Mutating an antibody Fv against a cyanobacterial RNase H type-1 domain-containing protein

The surface covered by this antibody consists mainly of a short helical stretch, the loop that follows it, and a second loop with both hydrophobic and polar side chains. It belongs to an RNase H type-1 domain-containing protein from Cyanobacteriota. All structures here are modeled, and the effects on binding are estimates that no experiment has tested.

Target sequence: MIFNDLPGAEVVLPGLSDLQSGESNTIGALLIAIAATRLTEAGLDIQKYHLVSEPELTLYARLQDERQDAYPHYNALLNRLNSFCNALELNYKYKPSNNALEPGDTYYGKKYNA

Starting antibody: VH: QVQLQESGPGLVKPSETLSLTCTVSGFSSIFYSYHWVRQAPGKGLEWLGVILVAERTYYNTPFTSRLTISVDTSKNQFSLKLSSVTAADTAVYYCARATFTPFQHWGQGTLVTVSS VL: EIVLTQSPDFQSVTPKEKVTITCRASQSVDSFLHWYQQKPDQSPKLLIKHASTLQSGIPSRFSGSGSGTDFTLTINSLEAEDAATYYCQQFRNKRATFGQGTKLEIK

Modelled complex:
């Protein structure tokens, strides 16, 4: 399973690596915080210790400081995040064939057993 | 549960490349980060570097010119290569897995001696 | 680089006493500070994560506190098996570091 190919991966995967390296205030990390419940339900192990408590407000304020078009950009980021979550949830619903995964492989936070 | 196991040569000659592999049961490149840590005899722990989601890597500053960490997802492995070794690189080398920032799981460690 | 300085470097302690080990960070690490125990010839073992959260399977006599730059590991009523070296670790700003370690011995 290649998560890099899901729509919106370009904003989500950098956010995960930021949290994995102790950075919680990047645009990507804030997007993860916005979708934390949804990502966790889809199988990503998002731990609360790394999440900013008001990520929507924090992200929007940061975009306002950096750009004239903060609102359309904010919505574009959320749309890409939603696309990733939608695609992830669909892939969670459709289990891969035994040829797609090996025993011990992990997808959506779950170990494949054949 | 999850198990990590280091493997590689225990003896490396000065100026050569130290190469180690860590095999991980339950490997996942999207959910976990994978670290190398070493401990010289009688000394404390020294973090070497990490490989994160999408194969992003960060290295401890003294090692940026000599260290490469890589992953082979088909074998559930990640690897360390440390070039141009000296006696100062003699240590027990540990691999570790983190859920974000704490290192929850550690391998048993492997001693690598740099000697002529 | 964020430097972690532990105190003391070494302590000889009597069983059932309370032990306090400190870790000071050169910059704020918020709550991204973790504690490990290492016994001779063994791998480190995670004790406390995120400053104060006890790792599963660790006895309740261990506790942690602090945030920002000043952190404390406490062992209430020390047991003989707690003789080990203890390390703090941070992972903020893309680079992890360890404290120099605190060795506890039993009198």
């Amino acid at each position: 399973m290649i998560f890099n190919d899901l729509p919106g991966a370009e904003v989500v995967l950098p956010g995960l690596s930021d949290l994995q390296s102790g950075e919680s205030n990047t645009i990507g990390a804030l997007l993860i915080a916005i979708a934390a419940t949804r990502l966790t339900e889809a199988g990503l192990d998002i731990q609360k210790y790394h999440l900013v408590s008001e990520p929507e407000l924090t992200l929007y304020a940061r975009l306002q400081d950096e750009r004239q078009d903060a609102y359309p950009h904010y919505n574009a980021l959320l749309n890409r995040l939603n696309s990733f979550c939608n695609a992830l949830e669909l892939n969670y619903k459709y289990k891969p064939s035994n040829n797609a995964l090996e025993p011990g492989d992990t997808y959506y936070g779950k170990k494949y057993n054949a | 549960q999850v198990q990590l196991q280091e493997s590689g040569p225990g003896l490396v000659k000065p100026s050569e490349t130290l190469s180690l592999t860590c095999t991980v049961s339950g490997f996942s490149s999207i959910f976990y980060s994978y670290h190398w840590v070493r401990q010289a005899p009688g000394k404390g722990l020294e973090w070497l570097g990490v490989i994160l989601v999408a194969e992003r890597t960060y290295y401890n500053t003294p090692f940026t010119s000599r260290l490469t960490i890589s992953v082979d997802t088909s074998k559930n492995q990640f690897s360390l290569k440390l070039s141009s070794v000296t006696a100062a690189d003699t240590a027990v080398y540990y691999c570790a897995r983190a859920t974000f920032t704490p290192f929850q799981h550690w391998g048993q460690g492997t001693l690598v001696t740099v000697s002529s | 680089e964020i430097v972690l300085t532990q105190s003391p470097d070494f302590q000889s302690v009597t069983p059932k006493e309370k032990v306090t080990i400190t870790c000071r960070a050169s910059q704020s690490v918020d709550s991204f500070l973790h504690w490990y125990q290492q016994k001779p010839d063994q791998s480190p073992k995670l004790l406390i994560k995120h400053a104060s959260t006890l790792q599963s399977g660790i006895p309740s006599r261990f506790s942690g506190s602090g945030s920002g730059t000043d952190f404390t590991l406490t062992i209430n009523s020390l047991e003989a098996e707690d003789a080990a070296t203890y390390y703090c670790q941070q992972f903020r700003n893309k680079r992890a570091t360890f404290g120099q370690g605190t060795k506890l011995e039993i009198k």

Residues are numbered sequentially along each chain, and antibody residues are marked VH or VL. Each mutant is compared with the parent, the best design up to that point.

1. VH Phe100Leu replaces a CDR-H3 ring that lies against target Leu19, Gln20, Ile46, Gln47 and His50. Under this mutation, predicted affinity goes down, and the parent is kept. Leucine retains only the Leu19 contact, suggesting that hydrophobicity is not enough: it may take a broad ring to bridge the helix and the second loop.

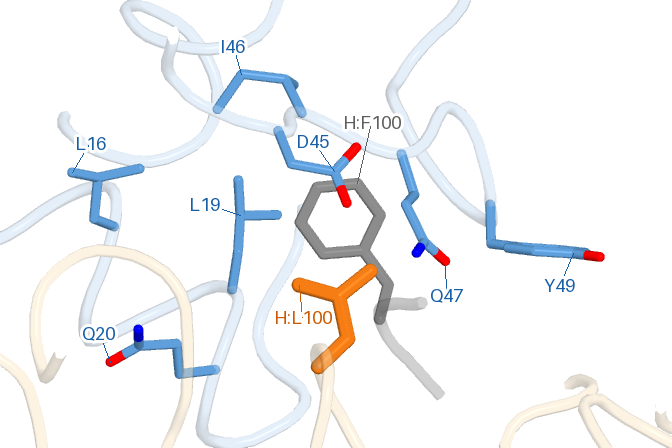
VH Phe100Leu, with the old side chain gray, the new one orange, and target residues including Leu19, Gln20 and Ile46 blue. In every panel, a dashed line is a polar contact in that particular model; the description keeps to bonds found in a majority of the models.

2. VH Gly26Tyr adds a ring in CDR-H1, where glycine only grazes target Lys111. Here the mutation lowers predicted binding and is discarded. Tyrosine finds no lasting partner. VH Ser29 gains a backbone hydrogen bond to target Gln20, but VH Phe31 leaves target Tyr107, and VL His50 loses its hydrogen bond to target His50. The cost may come from these indirect rearrangements.

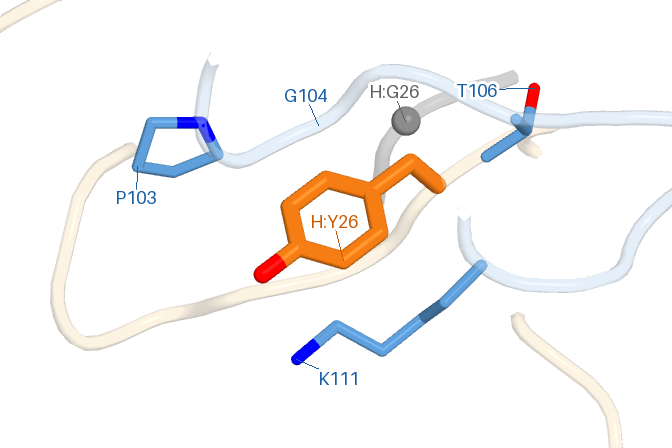
VH Gly26Tyr with target Pro103, Gly104, Thr106 and Lys111.

3. VH Phe100Gly removes the side chain that spans target Leu19, Gln20, Ile46, Gln47 and His50. According to the structural model, this decreases binding, so phenylalanine stays. The antibody shifts, and glycine merely brushes Gln20 and Gln47. Lost packing is the likely cause, as with leucine.

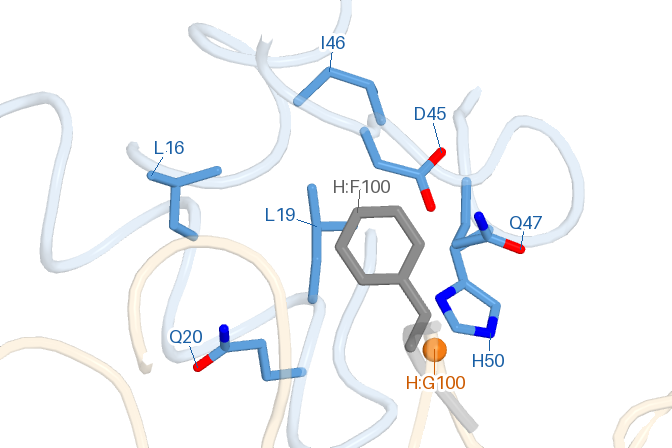
VH Phe100Gly with target Leu19, Gln20, Ile46 and Gln47.

4. VH Gly26Thr and VH Phe27His alter neighbors in faint contact with target Lys111 and Gly104, respectively. When introduced together, they have essentially no effect on predicted binding and are not retained. Neither new residue holds a steady contact. VH Phe31 gains a backbone hydrogen bond to target Gln20 but leaves Gly43 and Tyr107, while VH Thr99 leaves target Gln47. The gain may offset the losses, or these contacts may matter little.

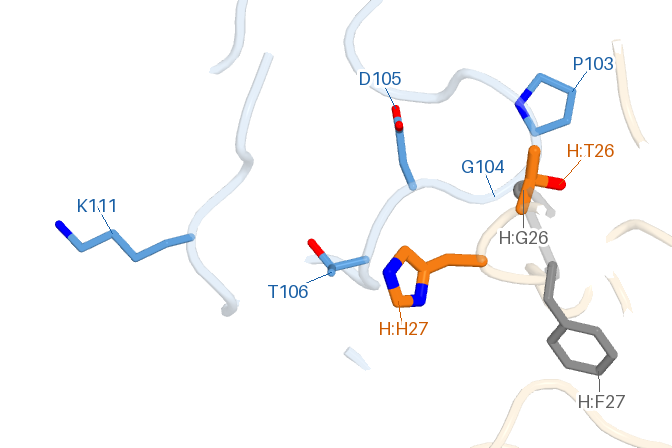
VH Gly26Thr and VH Phe27His with target Gly104, Asp105 and Lys111.

5. VH Val53Gly is paired with VL Lys94Asn. The valine rests on target Leu16, Ser17 and Gln20, with a backbone hydrogen bond to Gln20. The lysine touches target Glu23 and bonds backbone to backbone with Ser21. Under these mutations, predicted affinity falls sharply, and the parent stands. The mutant cannot be placed reliably on the target. Lost packing against the helix is a plausible cause, but the two mutations cannot be judged separately.

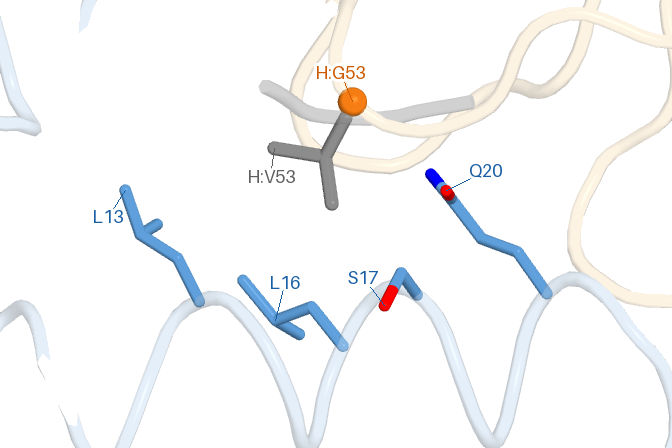
VH Val53Gly laid onto the parent's pose, with target Leu13, Leu16, Ser17 and Gln20.

6. VH Phe100Arg puts a positive charge where the ring meets target Leu19, Ile46 and their neighbors. Here the mutation greatly lowers predicted binding and is dropped. No dependable binding geometry emerges. A flexible, charged side chain probably fits this partly hydrophobic site poorly.

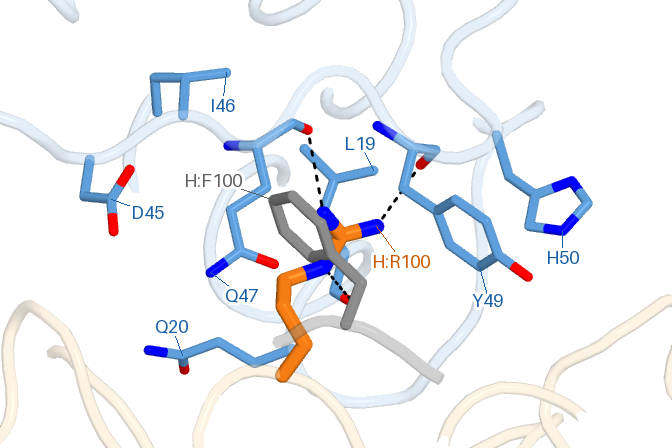
VH Phe100Arg with target Leu19, Asp45, Ile46 and His50.

7. VL Phe32Tyr adds a hydroxyl to a CDR-L1 ring that sits against target Gly22 and His50. According to the structural model, it increases binding, and this mutant becomes the parent. Tyrosine keeps both contacts and hydrogen bonds to target Ser24. The pose shifts, separating VH Phe31 from target Tyr107 and VH Phe100 from target His50. The benefit may come from adding a polar contact while preserving the ring's packing.

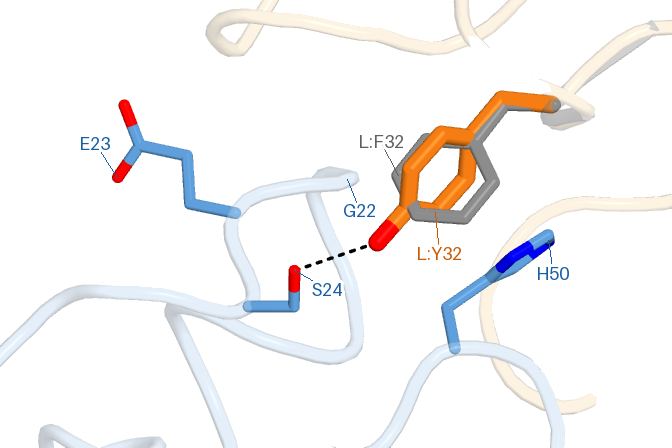
VL Phe32Tyr with target Gly22, Ser24 and His50, the earlier antibody laid onto the new pose.

8. VH Arg97Lys changes a CDR-H3 residue with no stable target contact, while VL Lys94Tyr replaces the partner of target Ser21 and Glu23. When introduced into the parent, the pair severely impairs predicted binding and is rejected. The model finds no convincing pose. Either mutation could disturb the shape of its loop. Although VL Lys94 also changes in mutant 5, neither case isolates it.

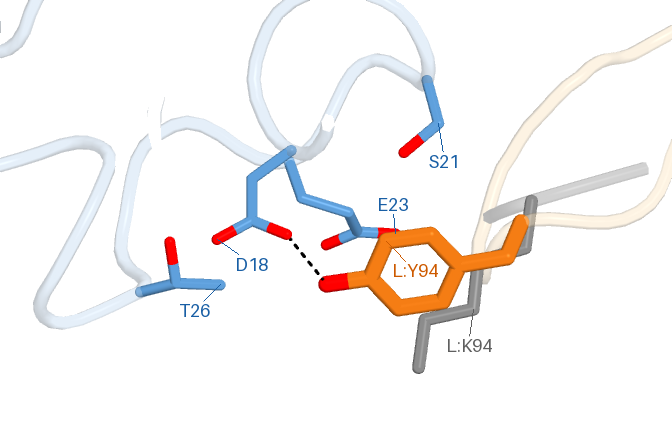
VL Lys94Tyr with target Asp18, Ser21, Glu23 and Thr26.

9. VL Ser31Asn lengthens a CDR-L1 residue that just reaches target His50. Under this mutation, predicted affinity holds about steady, and the parent is unchanged. Asparagine hydrogen bonds to that histidine, VH Phe31 picks up target Phe3, and VH Thr99 trades target Gln47 for Asp45. The new bond may do little more than replace one with water.

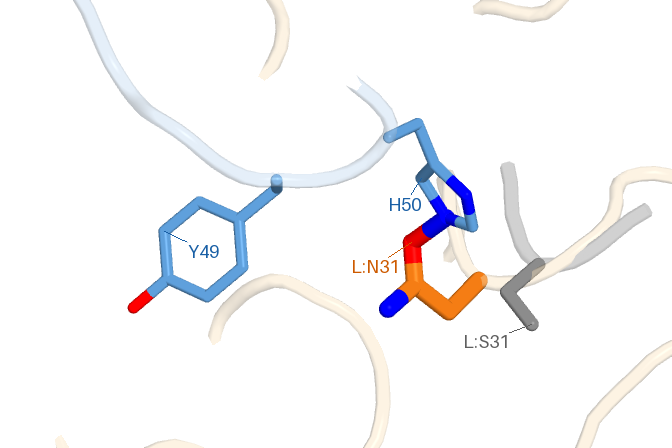
VL Ser31Asn with target Tyr49 and His50.

10. VH Ser33Val and VH Arg97Tyr replace a serine that skims target Gln20 and an arginine with no persistent target contact. Here the mutations lower predicted binding steeply, and neither is kept. The pose is too uncertain to interpret. The branched valine or the rigid ring might crowd the VH loops.

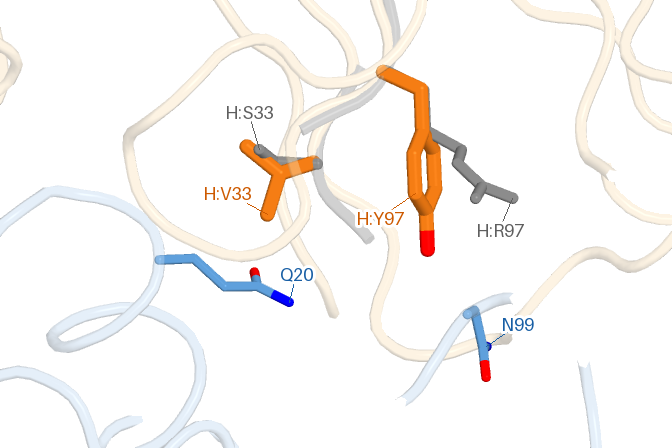
VH Ser33Val and VH Arg97Tyr laid onto the parent's pose, with target Gln20 and Asn99.

11. VH Glu55Leu removes a CDR-H2 charge that has no regular partner on the target. According to the structural model, it decreases binding, so glutamate remains. Leucine also lacks a partner, but the antibody moves and VH Ile30 loses target Leu16 and Leu44. The effect appears indirect, perhaps through loop positioning.

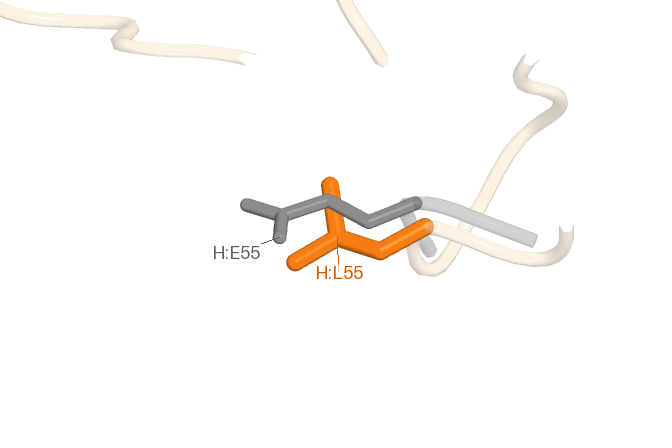
VH Glu55Leu, with no target residue near enough to draw.

12. VH Tyr32Gln replaces a CDR-H1 ring in light contact with target Gln20. When introduced into the parent, it strongly impairs predicted binding and is set aside. Glutamine keeps that light contact, and VH Phe31 loses target Gly43. These small changes do not explain so large an effect; the ring may support the loop itself.

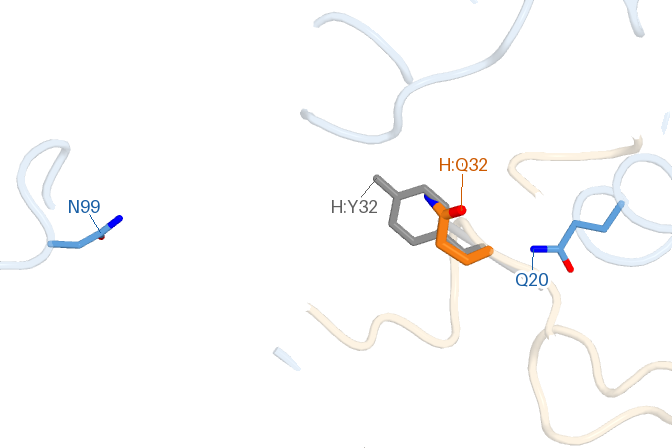
VH Tyr32Gln with target Gln20 and Asn99.

13. VH Phe31Val shrinks a residue lying on target Gly43 and Leu44, while VH Phe100Tyr extends the ring beside target Gln20, Ile46 and Gln47. Under these mutations, predicted affinity goes up, and both pass into the parent. Valine keeps Leu44. Tyrosine retains the ring's contacts, adds Leu19 and hydrogen bonds to the backbone of target Asp45, although VH Thr99 loses Gln47. The hydroxyl plausibly anchors the ring, but the valine may also contribute.

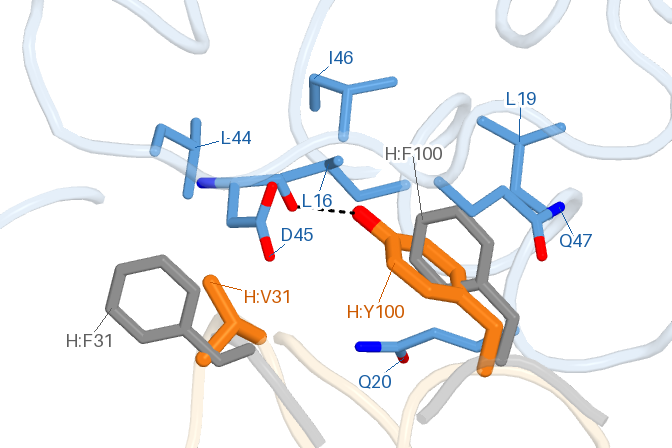
VH Phe31Val and VH Phe100Tyr with target Leu19, Gln20, Leu44, Asp45 and Ile46.

14. VH Arg56Met replaces a hydrogen bond donor to target Ser17, and VL Phe91Asn replaces a ring resting on target Ser21. Here the pair lowers predicted binding drastically and is not carried forward. No trustworthy complex is obtained. Both original residues hold the target helix, so losing either could be responsible.

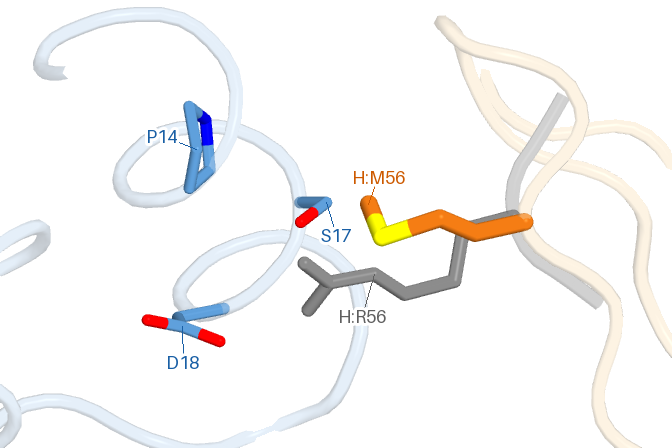
VH Arg56Met laid onto the parent's pose, with target Pro14, Ser17 and Asp18.

15. VH Ala54Asp places a carboxylate in CDR-H2, where alanine makes no consistent target contact. According to the structural model, it increases binding, and the mutant becomes the parent. Aspartate lies against target Leu13 and Ser17, hydrogen bonding to Ser17 through both backbone and side chain. In CDR-H1, VH Val31 gains target Phe3, and VH Tyr32 and Ser33 engage target Gln20, while VH Ile30 releases Phe3, Leu16 and Gln20. A short acceptor probably suits the serine hydroxyl, though the rearrangement may also help.

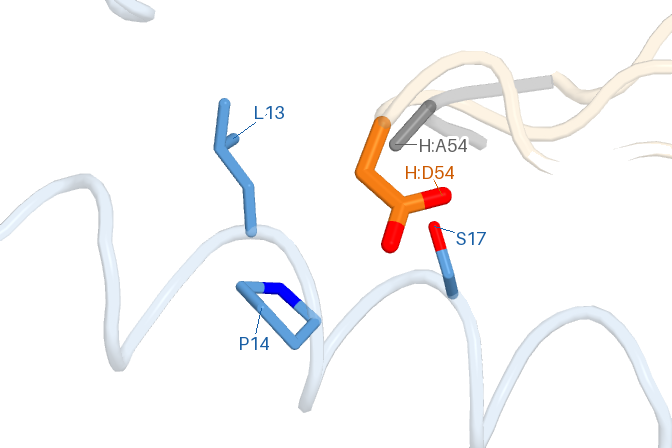
VH Ala54Asp with target Leu13, Pro14 and Ser17.

The best design carries VH Phe31Val, Ala54Asp and Phe100Tyr, together with VL Phe32Tyr. Its interface is modeled with confidence, and its predicted binding is far better than that of the starting antibody.

Final antibody: VH: QVQLQESGPGLVKPSETLSLTCTVSGFSSIVYSYHWVRQAPGKGLEWLGVILVDERTYYNTPFTSRLTISVDTSKNQFSLKLSSVTAADTAVYYCARATYTPFQHWGQGTLVTVSS VL: EIVLTQSPDFQSVTPKEKVTITCRASQSVDSYLHWYQQKPDQSPKLLIKHASTLQSGIPSRFSGSGSGTDFTLTINSLEAEDAATYYCQQFRNKRATFGQGTKLEIK

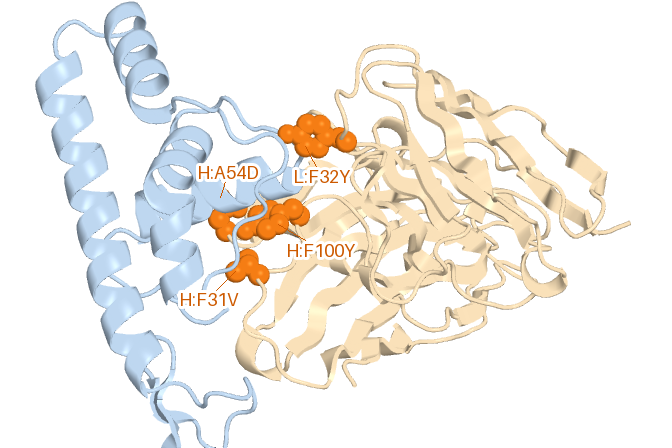
The final complex, with the target pale blue, the antibody pale orange and the mutated side chains as orange spheres.

The predictions favor an aromatic ring at VH 100, between target Leu19, Gln20, Ile46 and Gln47. The best design uses tyrosine there, bonded to the target Asp45 backbone, alongside VH Val31 on target Phe3 and Leu44. It covers the target helix with hydrophobic VH Leu52 and Val53, offers VH Asp54 to Ser17, and pairs VH Arg56 with Asp18. VL Phe91 and the backbones of VL Asn93 and Lys94 hold target Ser21. Tyrosine is favored at VL 32, against target Gly22 and His50, although its bond to Ser24 does not persist in the final model.

The predictions argue against leucine, glycine or arginine at VH 100. They also disfavor VH Gly26Tyr, Tyr32Gln and Glu55Leu, even though those positions had little direct contact when mutated. Changes at VH 33, 53, 56 and 97 and VL 91 and 94 call for caution, on the evidence of double mutants only. Overall, the models favor preserving the central packing and adding polar groups where the target offers a partner within reach.